# Designing an antibody Fv against a BrnT family toxin

The target, a BrnT family toxin: MIVFDPDKDAANIAKHGVSLSRAGDMQMDEALIEVDDRFDYGEPRWIAYGELDERLHVLAFTLRGGSVRAISLRKANDREQRYVEDQRRVGSADRALSRRR

The starting Fv, numbered sequentially along its heavy (H:) and light (L:) chains: VH: QVQLQQSGPRLVRPSQTLSLTCAISGDSLKGSIPVYSWIRQSPSRGLEWLGRTYDLPGAPNDYAVSVKSRITVNPDTSRNQFTLQLNSVTPEDTALYYCARADITFKRGSGNYFAYWGQGTLVTVSS VL: QSALTQPASVSGSPGQSITISCTGTSSDVEDLDTVNWYQQHPDKAPKVLLYEVSKRASGVSSRFSGSKSGNTASLTISGLQAEDQADYHCSSLTNSDLIVFGGGTKLTVL

Structure prediction before any mutation:
């Protein structure tokens, strides 16, 4: 059972053409994940840059109810794709406690 | 698959700090966020979840109310391990300590699903 | 007291069915949709049997089933076998996303 807000899903489809339900298909273990502190959201938020359908996507999410809760999901733009490529070149993309180190 | 290997002393004096280490090995897959917990077990209290750390940058740790003032969980990404520090121990902290892992997904309650456990370390707090 | 209450012990004979309860005793666990059940043999770490109330973990026999009604979740073991003799623990998320375990139930197979 995938958890997301139906109203946020409808808004995400209308704005971006992608259902939040697709967040479960993102390659999170390969994703670049950063804290999203652009605003005071009243809860911690993160941005994941990861592959979905062989295309880089941007997922905003939080943790709630012992699960990942998707907030928004869209295709990455050219600037974001370049940003992710630069970050992976300098070796800062891995999450903590990964065996890849 | 994922394996958790514990280490640390088995005897600790009252008022000292209990320190345990959990080393992580094996591949983790499938677009999940690992979360690592410490859980202890005693005859009088059964299983007792103590706290967790997320494999997620900037995420704050969560701790059980009963130990929140005395506990720290420290990840060490360079060594694929994490530690428990429990300060100011008393004989009531004598227990079998486990580290455990859940993989948080979009499914409700996934962070409560402890699929992987360490072997356990019996820690005695005694003079 | 734990926010989840289990009976201290339950017994049954081979071939019978037994049920172990897990009752929420606090408003912090009023939603039991995240109840998991663990089996623990002596000197072993717990092993997941059921998750999300009634779903069986991989490799778990269909003799193990789960349900809930009101503020009580239940583990039922049918066709009781000697190897089922173990401790059984329930767990749940709290409303603040912390984790609680029940006190555990010792199952004796007579």

Nothing here was measured in an assay: all structures and effects on binding are a model's predictions.

## The CDR-H2 and CDR-H3 contacts

What happens with leucine in place of H:Asp55, a CDR-H2 residue resting against target Leu97? Predicted affinity is about the same, so the starting design remains the parent sequence, the one that receives the next substitutions. The binder shifts and the leucine finds no lasting partner, suggesting that the Leu97 contact is dispensable.

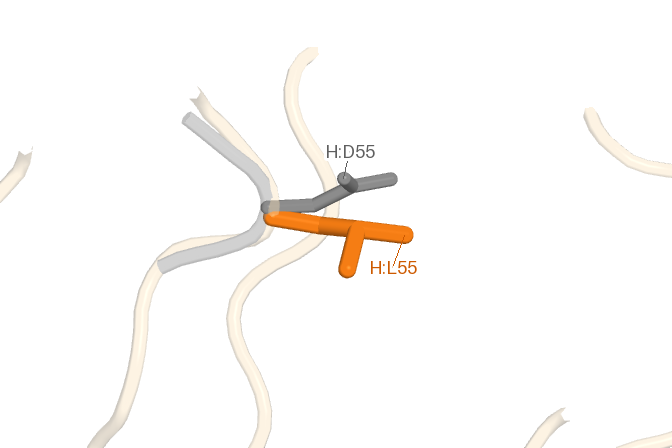
Leucine in place of H:Asp55, with the old binder overlaid on the new pose; close-ups show old side chains in gray, new ones in orange and target residues, when near enough, in blue. Only one of the repeated predictions is pictured each time, with dashes for its possible hydrogen bonds; a bond that most other predictions lack is treated as absent in the text.

What does tryptophan do in place of H:Arg108, which grazes target Met1, Val3, Gly65 and Ser67 from CDR-H3? Computed binding hardly moves, and the variant is set aside. The ring only brushes target Met1 and Ile2, apparently burying too little surface to matter.

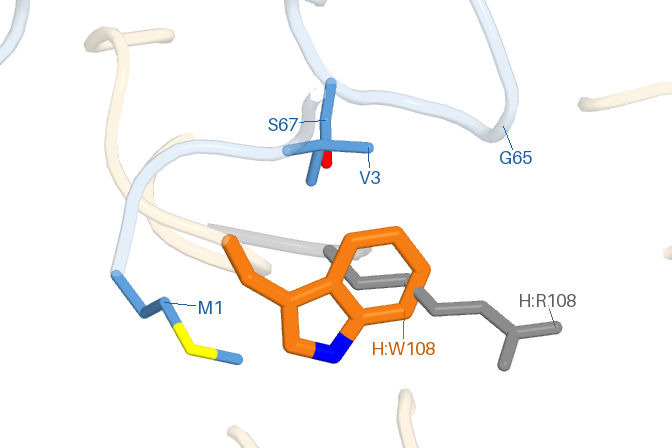
Tryptophan in place of H:Arg108, with target Met1, Val3, Gly65 and Ser67.

How does the binder fare with glutamine in place of H:Gly31 and arginine in place of H:Pro57? The CDR-H1 glycine skims target Met26, Met28 and Asp29, while the proline lies against target Ile33 and hydrogen-bonds through its backbone to Trp46. This variant scores below the parent sequence and is dropped. The glutamine makes only glancing contacts, the arginine meets target Val35, and H:Leu56 leaves target Trp46 and Leu63. Disturbed hydrophobic packing may be the cost.

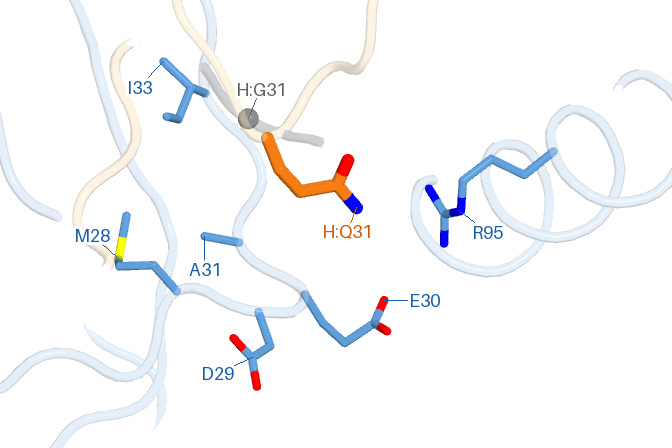
Glutamine in place of H:Gly31, with target Met28, Asp29, Glu30 and Arg95.

What follows from threonine in place of H:Ser110, which hydrogen-bonds to the backbone of target Gly66? Predicted affinity is higher, and this variant becomes the parent sequence. The threonine gives up that bonding and merely grazes target Met1, but the binder resettles with H:Ile104 against target Leu63 and Gly66. The branched side chain may act indirectly, favoring a loop shape that packs better.

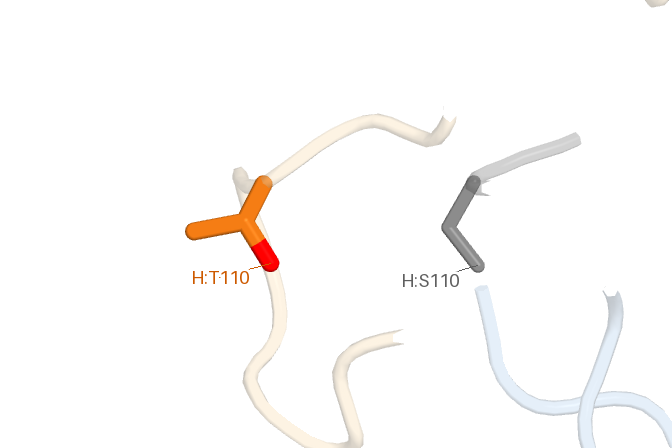
Threonine in place of H:Ser110, with the old binder overlaid on the new pose.

What about lysine in place of H:Ser32, methionine in place of H:Asp55 and proline in place of H:Arg108? The serine has no stable partner and the aspartate brushes target Arg100, but the arginine now bonds to the backbone of target Ser21 and forms a salt bridge with Asp25. The combination is expected to hurt and is not kept. The lysine and proline make faint contacts, and the methionine none that last. Proline can supply neither of the arginine's bonds, a plausible cause that this variant does not isolate.

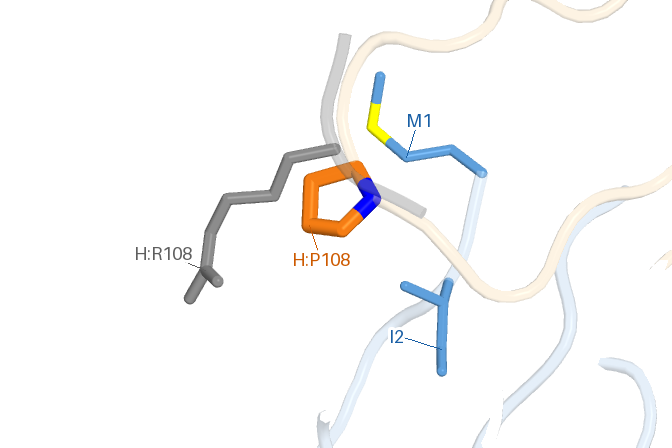
Proline in place of H:Arg108, with target Met1 and Ile2.

How does CDR-H2 respond to glutamine in place of H:Asp55, valine in place of H:Leu56 and glycine in place of H:Ala59? The aspartate grazes target Arg100, the leucine sits against target Trp46 and Leu63, and the alanine also meets Trp46. Computed binding goes down sharply, so the parent sequence stays. The valine moves to target Val35 and Pro44, the glutamine skims Val35, and the glycine loses contact. Although H:Tyr54 reaches target Trp46, H:Pro57 loses its hydrogen bond there. Smaller side chains probably cover that ring less well.

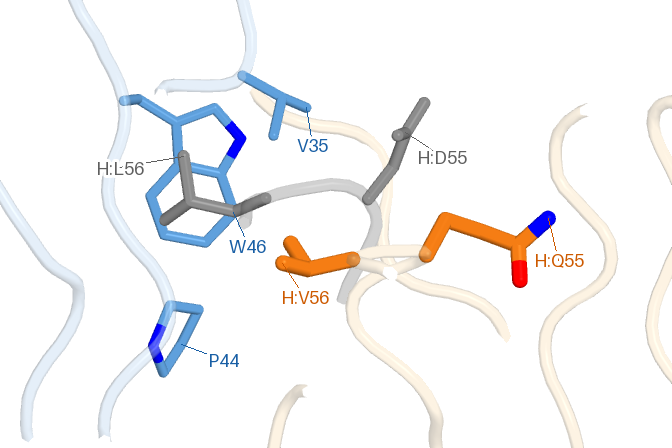
Valine in place of H:Leu56 and glutamine in place of H:Asp55, with target Val35, Pro44 and Trp46.

What comes of isoleucine in place of H:Phe106 with tryptophan in place of H:Arg108? The phenylalanine fills a hydrophobic pocket of target Ile2, Met28, Ile33, Leu59, Phe61 and Val68, while the arginine holds target Ser21 and Asp25. Predicted affinity is far lower, and both substitutions are discarded. The isoleucine stays near target Ile2, Met28 and Val68 but misses Ile33, Leu59 and Phe61, and the tryptophan trades polar bonds for contact with target Met1. Either loss could matter.

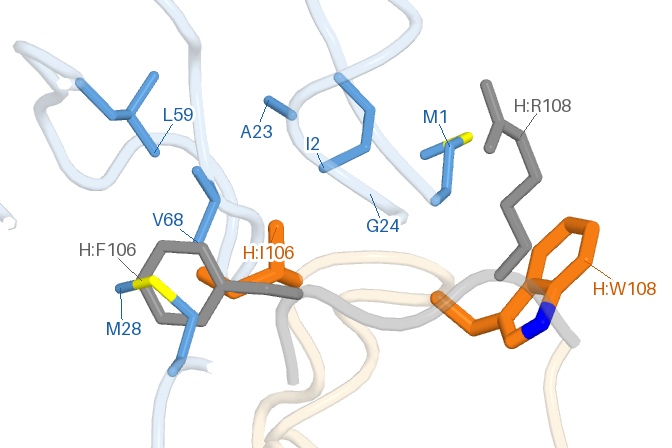
Isoleucine in place of H:Phe106 and tryptophan in place of H:Arg108, with target Met1, Ile2, Met28, Leu59 and Val68.

What happens with isoleucine in place of H:Leu56, leucine in place of H:Ala59 and glutamine in place of L:Asp97? The original heavy-chain pair covers target Trp46, with H:Leu56 also on Leu63, and the CDR-L3 aspartate lies against target Arg64 and Gly65. By the model, this variant is much less likely to bind, and it is dropped. It cannot be placed reliably on the target, so contacts offer no explanation.

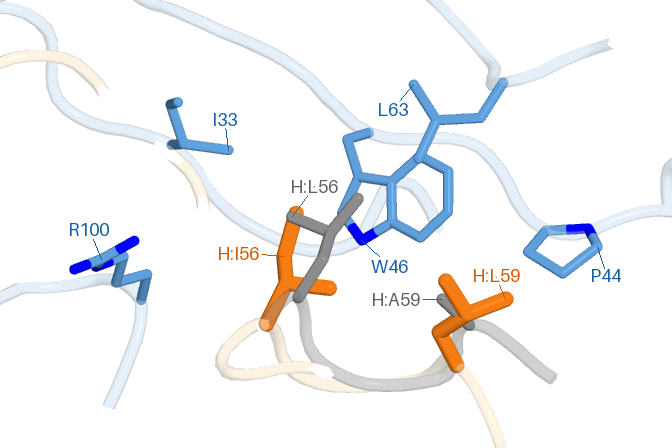
Isoleucine in place of H:Leu56 and leucine in place of H:Ala59, with target Ile33, Pro44, Trp46 and Leu63.

## The CDR-H1 rim and the neighboring loops

What is the effect of serine in place of H:Gly31, glutamine in place of H:Asp55 and serine in place of H:Thr105? The originals touch the target only lightly: the glycine at Met28 and Asp29, the aspartate at Arg100, and the threonine at Met1 and Val68. Computed binding goes down, leaving the parent sequence unchanged. In a shifted pose, H:Ser31 settles against target Met28, H:Ser105 grazes Met1, and the glutamine has no regular partner. These contacts do not explain the decline.

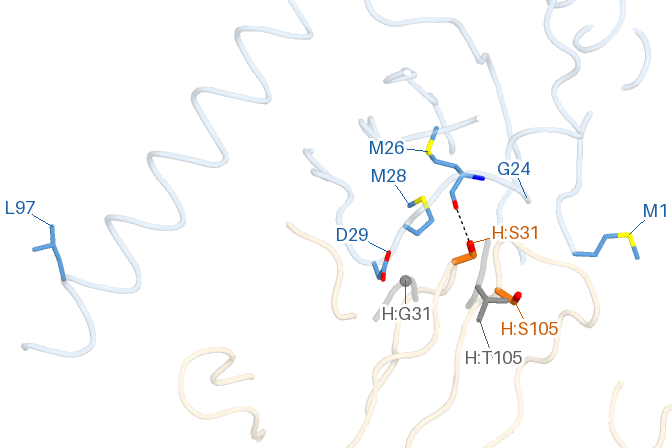
Serines in place of H:Gly31 and H:Thr105, with target Met1, Met28 and Asp29.

What do isoleucine in place of H:Ser28 and leucine in place of H:Pro34 do, where neither CDR-H1 residue has a lasting target contact? The variant scores about level with the parent sequence and is not adopted. The isoleucine reaches target Ser98 and Arg99, so packing on this terminal stretch seems to be worth little. The leucine stays out of contact.

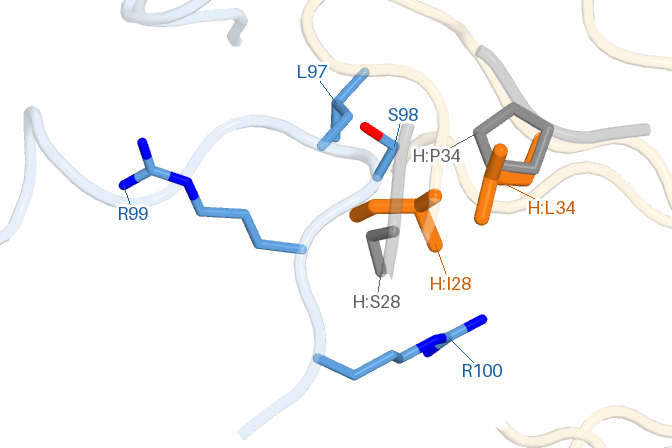
Isoleucine in place of H:Ser28 and leucine in place of H:Pro34, with target Leu97 through Arg100.

How about aspartate in place of H:Gly26, glutamine in place of H:Asp55 and histidine in place of H:Phe106? The glycine has no stable partner, the original aspartate brushes target Arg100, and the phenylalanine occupies the hydrophobic pocket. Together the substitutions are expected to hurt greatly, and none is kept. Neither H:Asp26 nor H:Gln55 engages the target. The histidine hydrogen-bonds to the backbone of target Ala23 but loses Met28, Ile33, Leu59 and Phe61. A smaller, polar ring probably suits that lining poorly.

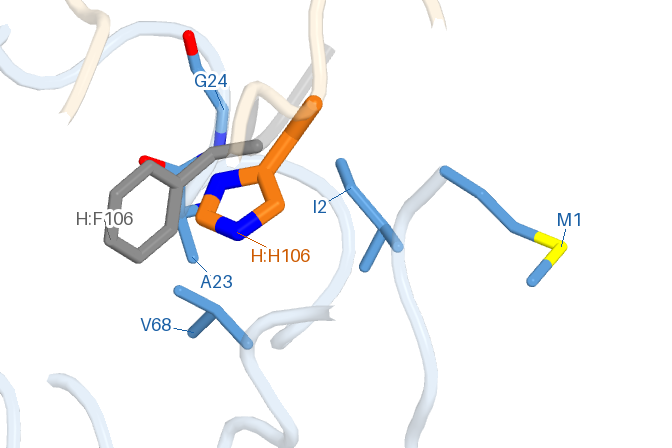
Histidine in place of H:Phe106, with target Ile2, Ala23, Gly24 and Val68.

What results from arginine in place of H:Ser28, leucine in place of H:Pro34 and arginine in place of L:Glu52? Of the originals, only the CDR-L2 glutamate reaches the target, grazing Met1. Computed binding goes up, and all three substitutions enter the parent sequence. L:Arg52 presses against target Met1, while the other two make no persistent contact. The long arginine may cradle the target's N-terminus, though the pose also shifts and no single substitution can take the credit.

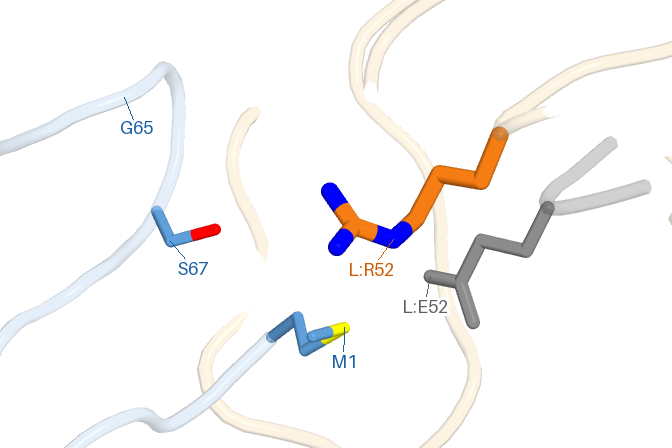
Arginine in place of L:Glu52, with target Met1, Gly65 and Ser67.

How does the binder take leucine in place of H:Pro60, histidine in place of H:Phe106 and phenylalanine in place of H:Arg108? The proline rests on target Pro44, H:Phe106 fills the pocket, and the arginine bonds to target Ser21 and Asp25. The variant scores far below the parent sequence and is discarded. The histidine makes just a backbone hydrogen bond with target Met1, and the other two disengage. Losing pocket packing and the salt bridge together is a likely reason.

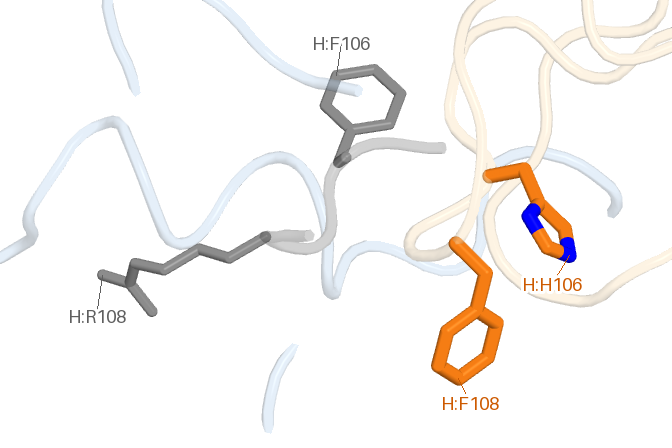
Histidine in place of H:Phe106 and phenylalanine in place of H:Arg108, with the old binder overlaid on the new pose.

What changes with aspartate in place of H:Leu29 and phenylalanine in place of H:Lys30? The leucine has no regular partner, while the lysine lies along target Asp29 and forms a salt bridge with Glu30. By the model, this variant is more likely to bind, and it becomes the parent sequence. The phenylalanine keeps the packing without the salt bridge, and the aspartate stays off the target. In CDR-H3, H:Lys107 gains a backbone hydrogen bond with target Ile2 and H:Ile104 regains Gly66, so the pair's benefit may be indirect.

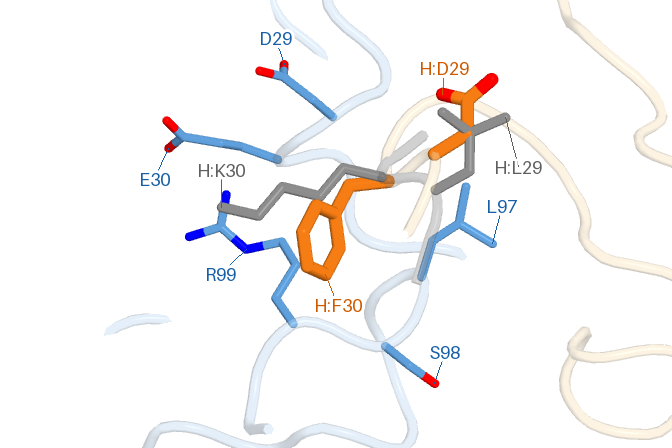
Phenylalanine in place of H:Lys30 and aspartate in place of H:Leu29, with target Asp29, Glu30 and Leu97 through Arg99.

What about aspartate in place of H:Phe30, tryptophan in place of H:Leu56 and lysine in place of H:Pro57? The phenylalanine meets target Asp29, the leucine covers target Trp46 and Leu63, and the proline's backbone bonds to Trp46. Predicted affinity is much lower, so the parent sequence stands. The tryptophan spreads over target Ile33, Trp46, Arg95 and Arg99 but leaves Leu63, and the other two make only slight contacts. CDR-H3 loses hydrogen bonds to target Met1 and Ile2, perhaps because the added bulk displaces the binder.

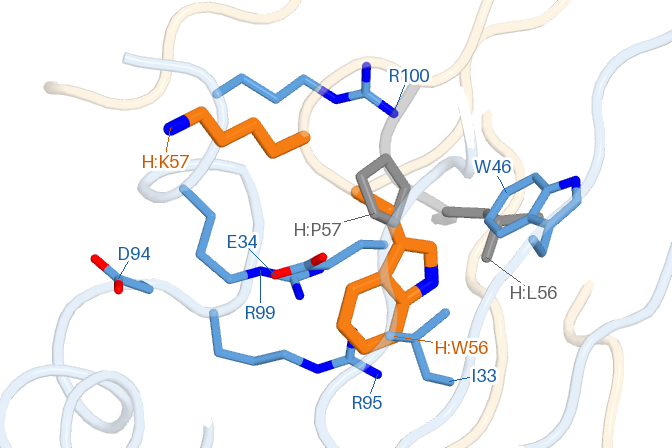
Tryptophan in place of H:Leu56 and lysine in place of H:Pro57, with target Ile33, Trp46, Arg95 and Arg99.

What does tyrosine do in place of H:Arg28, which now sits near the like charge of target Arg101? Computed binding is essentially unchanged, and the arginine stays. The tyrosine finds no lasting contact, suggesting that the repulsion it removes is minor.

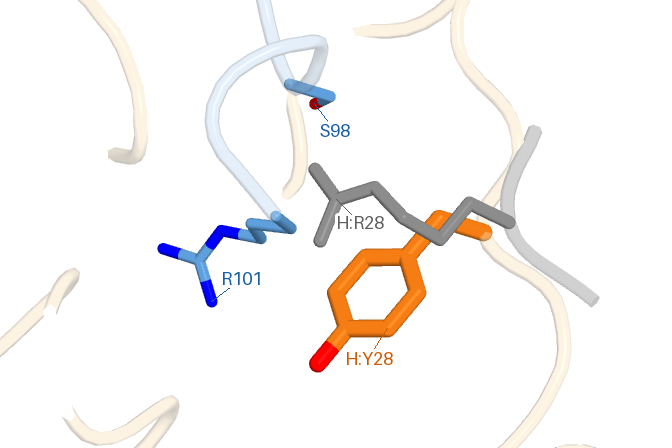
Tyrosine in place of H:Arg28, with target Ser98 and Arg101.

## The whole interface

The best design carries H:Arg28, H:Asp29, H:Phe30, H:Leu34, H:Thr110 and L:Arg52. Its predicted affinity is far higher than the starting design's, and its interface is modelled with confidence.

Its sequence: VH: QVQLQQSGPRLVRPSQTLSLTCAISGDRDFGSILVYSWIRQSPSRGLEWLGRTYDLPGAPNDYAVSVKSRITVNPDTSRNQFTLQLNSVTPEDTALYYCARADITFKRGTGNYFAYWGQGTLVTVSS VL: QSALTQPASVSGSPGQSITISCTGTSSDVEDLDTVNWYQQHPDKAPKVLLYRVSKRASGVSSRFSGSKSGNTASLTISGLQAEDQADYHCSSLTNSDLIVFGGGTKLTVL

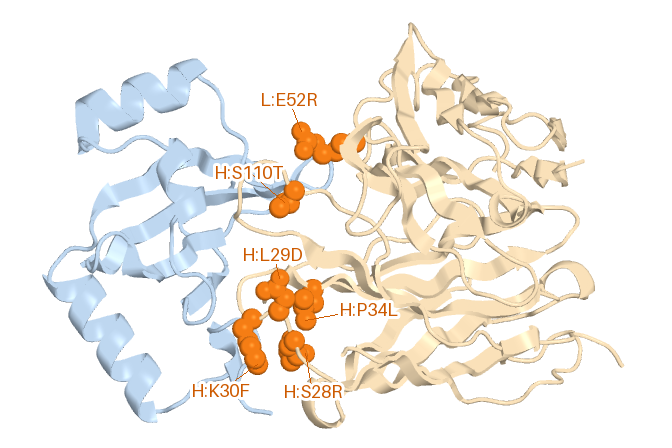
The final complex, with the target pale blue, the binder pale orange and side chains that differ from the start as orange spheres.

The predictions favor two hydrophobic anchors. One is a large, nonpolar ring, H:Phe106, among target Ile2, Met28, Leu59, Phe61 and Val68. The other is H:Leu56 on target Trp46 and Leu63, supported by H:Pro57 and the small H:Ala59. Every variant that replaces either anchor scores far below its parent sequence, though each also carries other substitutions.

Around these anchors, the model favors H:Arg108 paired with target Asp25, the branched H:Thr110, and a CDR-H3 backbone that hydrogen-bonds to target Met1 and Ile2. L:Arg52 on target Met1 and H:Phe30 on target Asp29 belong to favored combinations, while changing contacts with the target's C-terminal tail appears to achieve little. The predictions argue against smaller or polar side chains in the pocket, reshaping CDR-H2 over target Trp46, and giving up the salt bridge to target Asp25 once it has formed.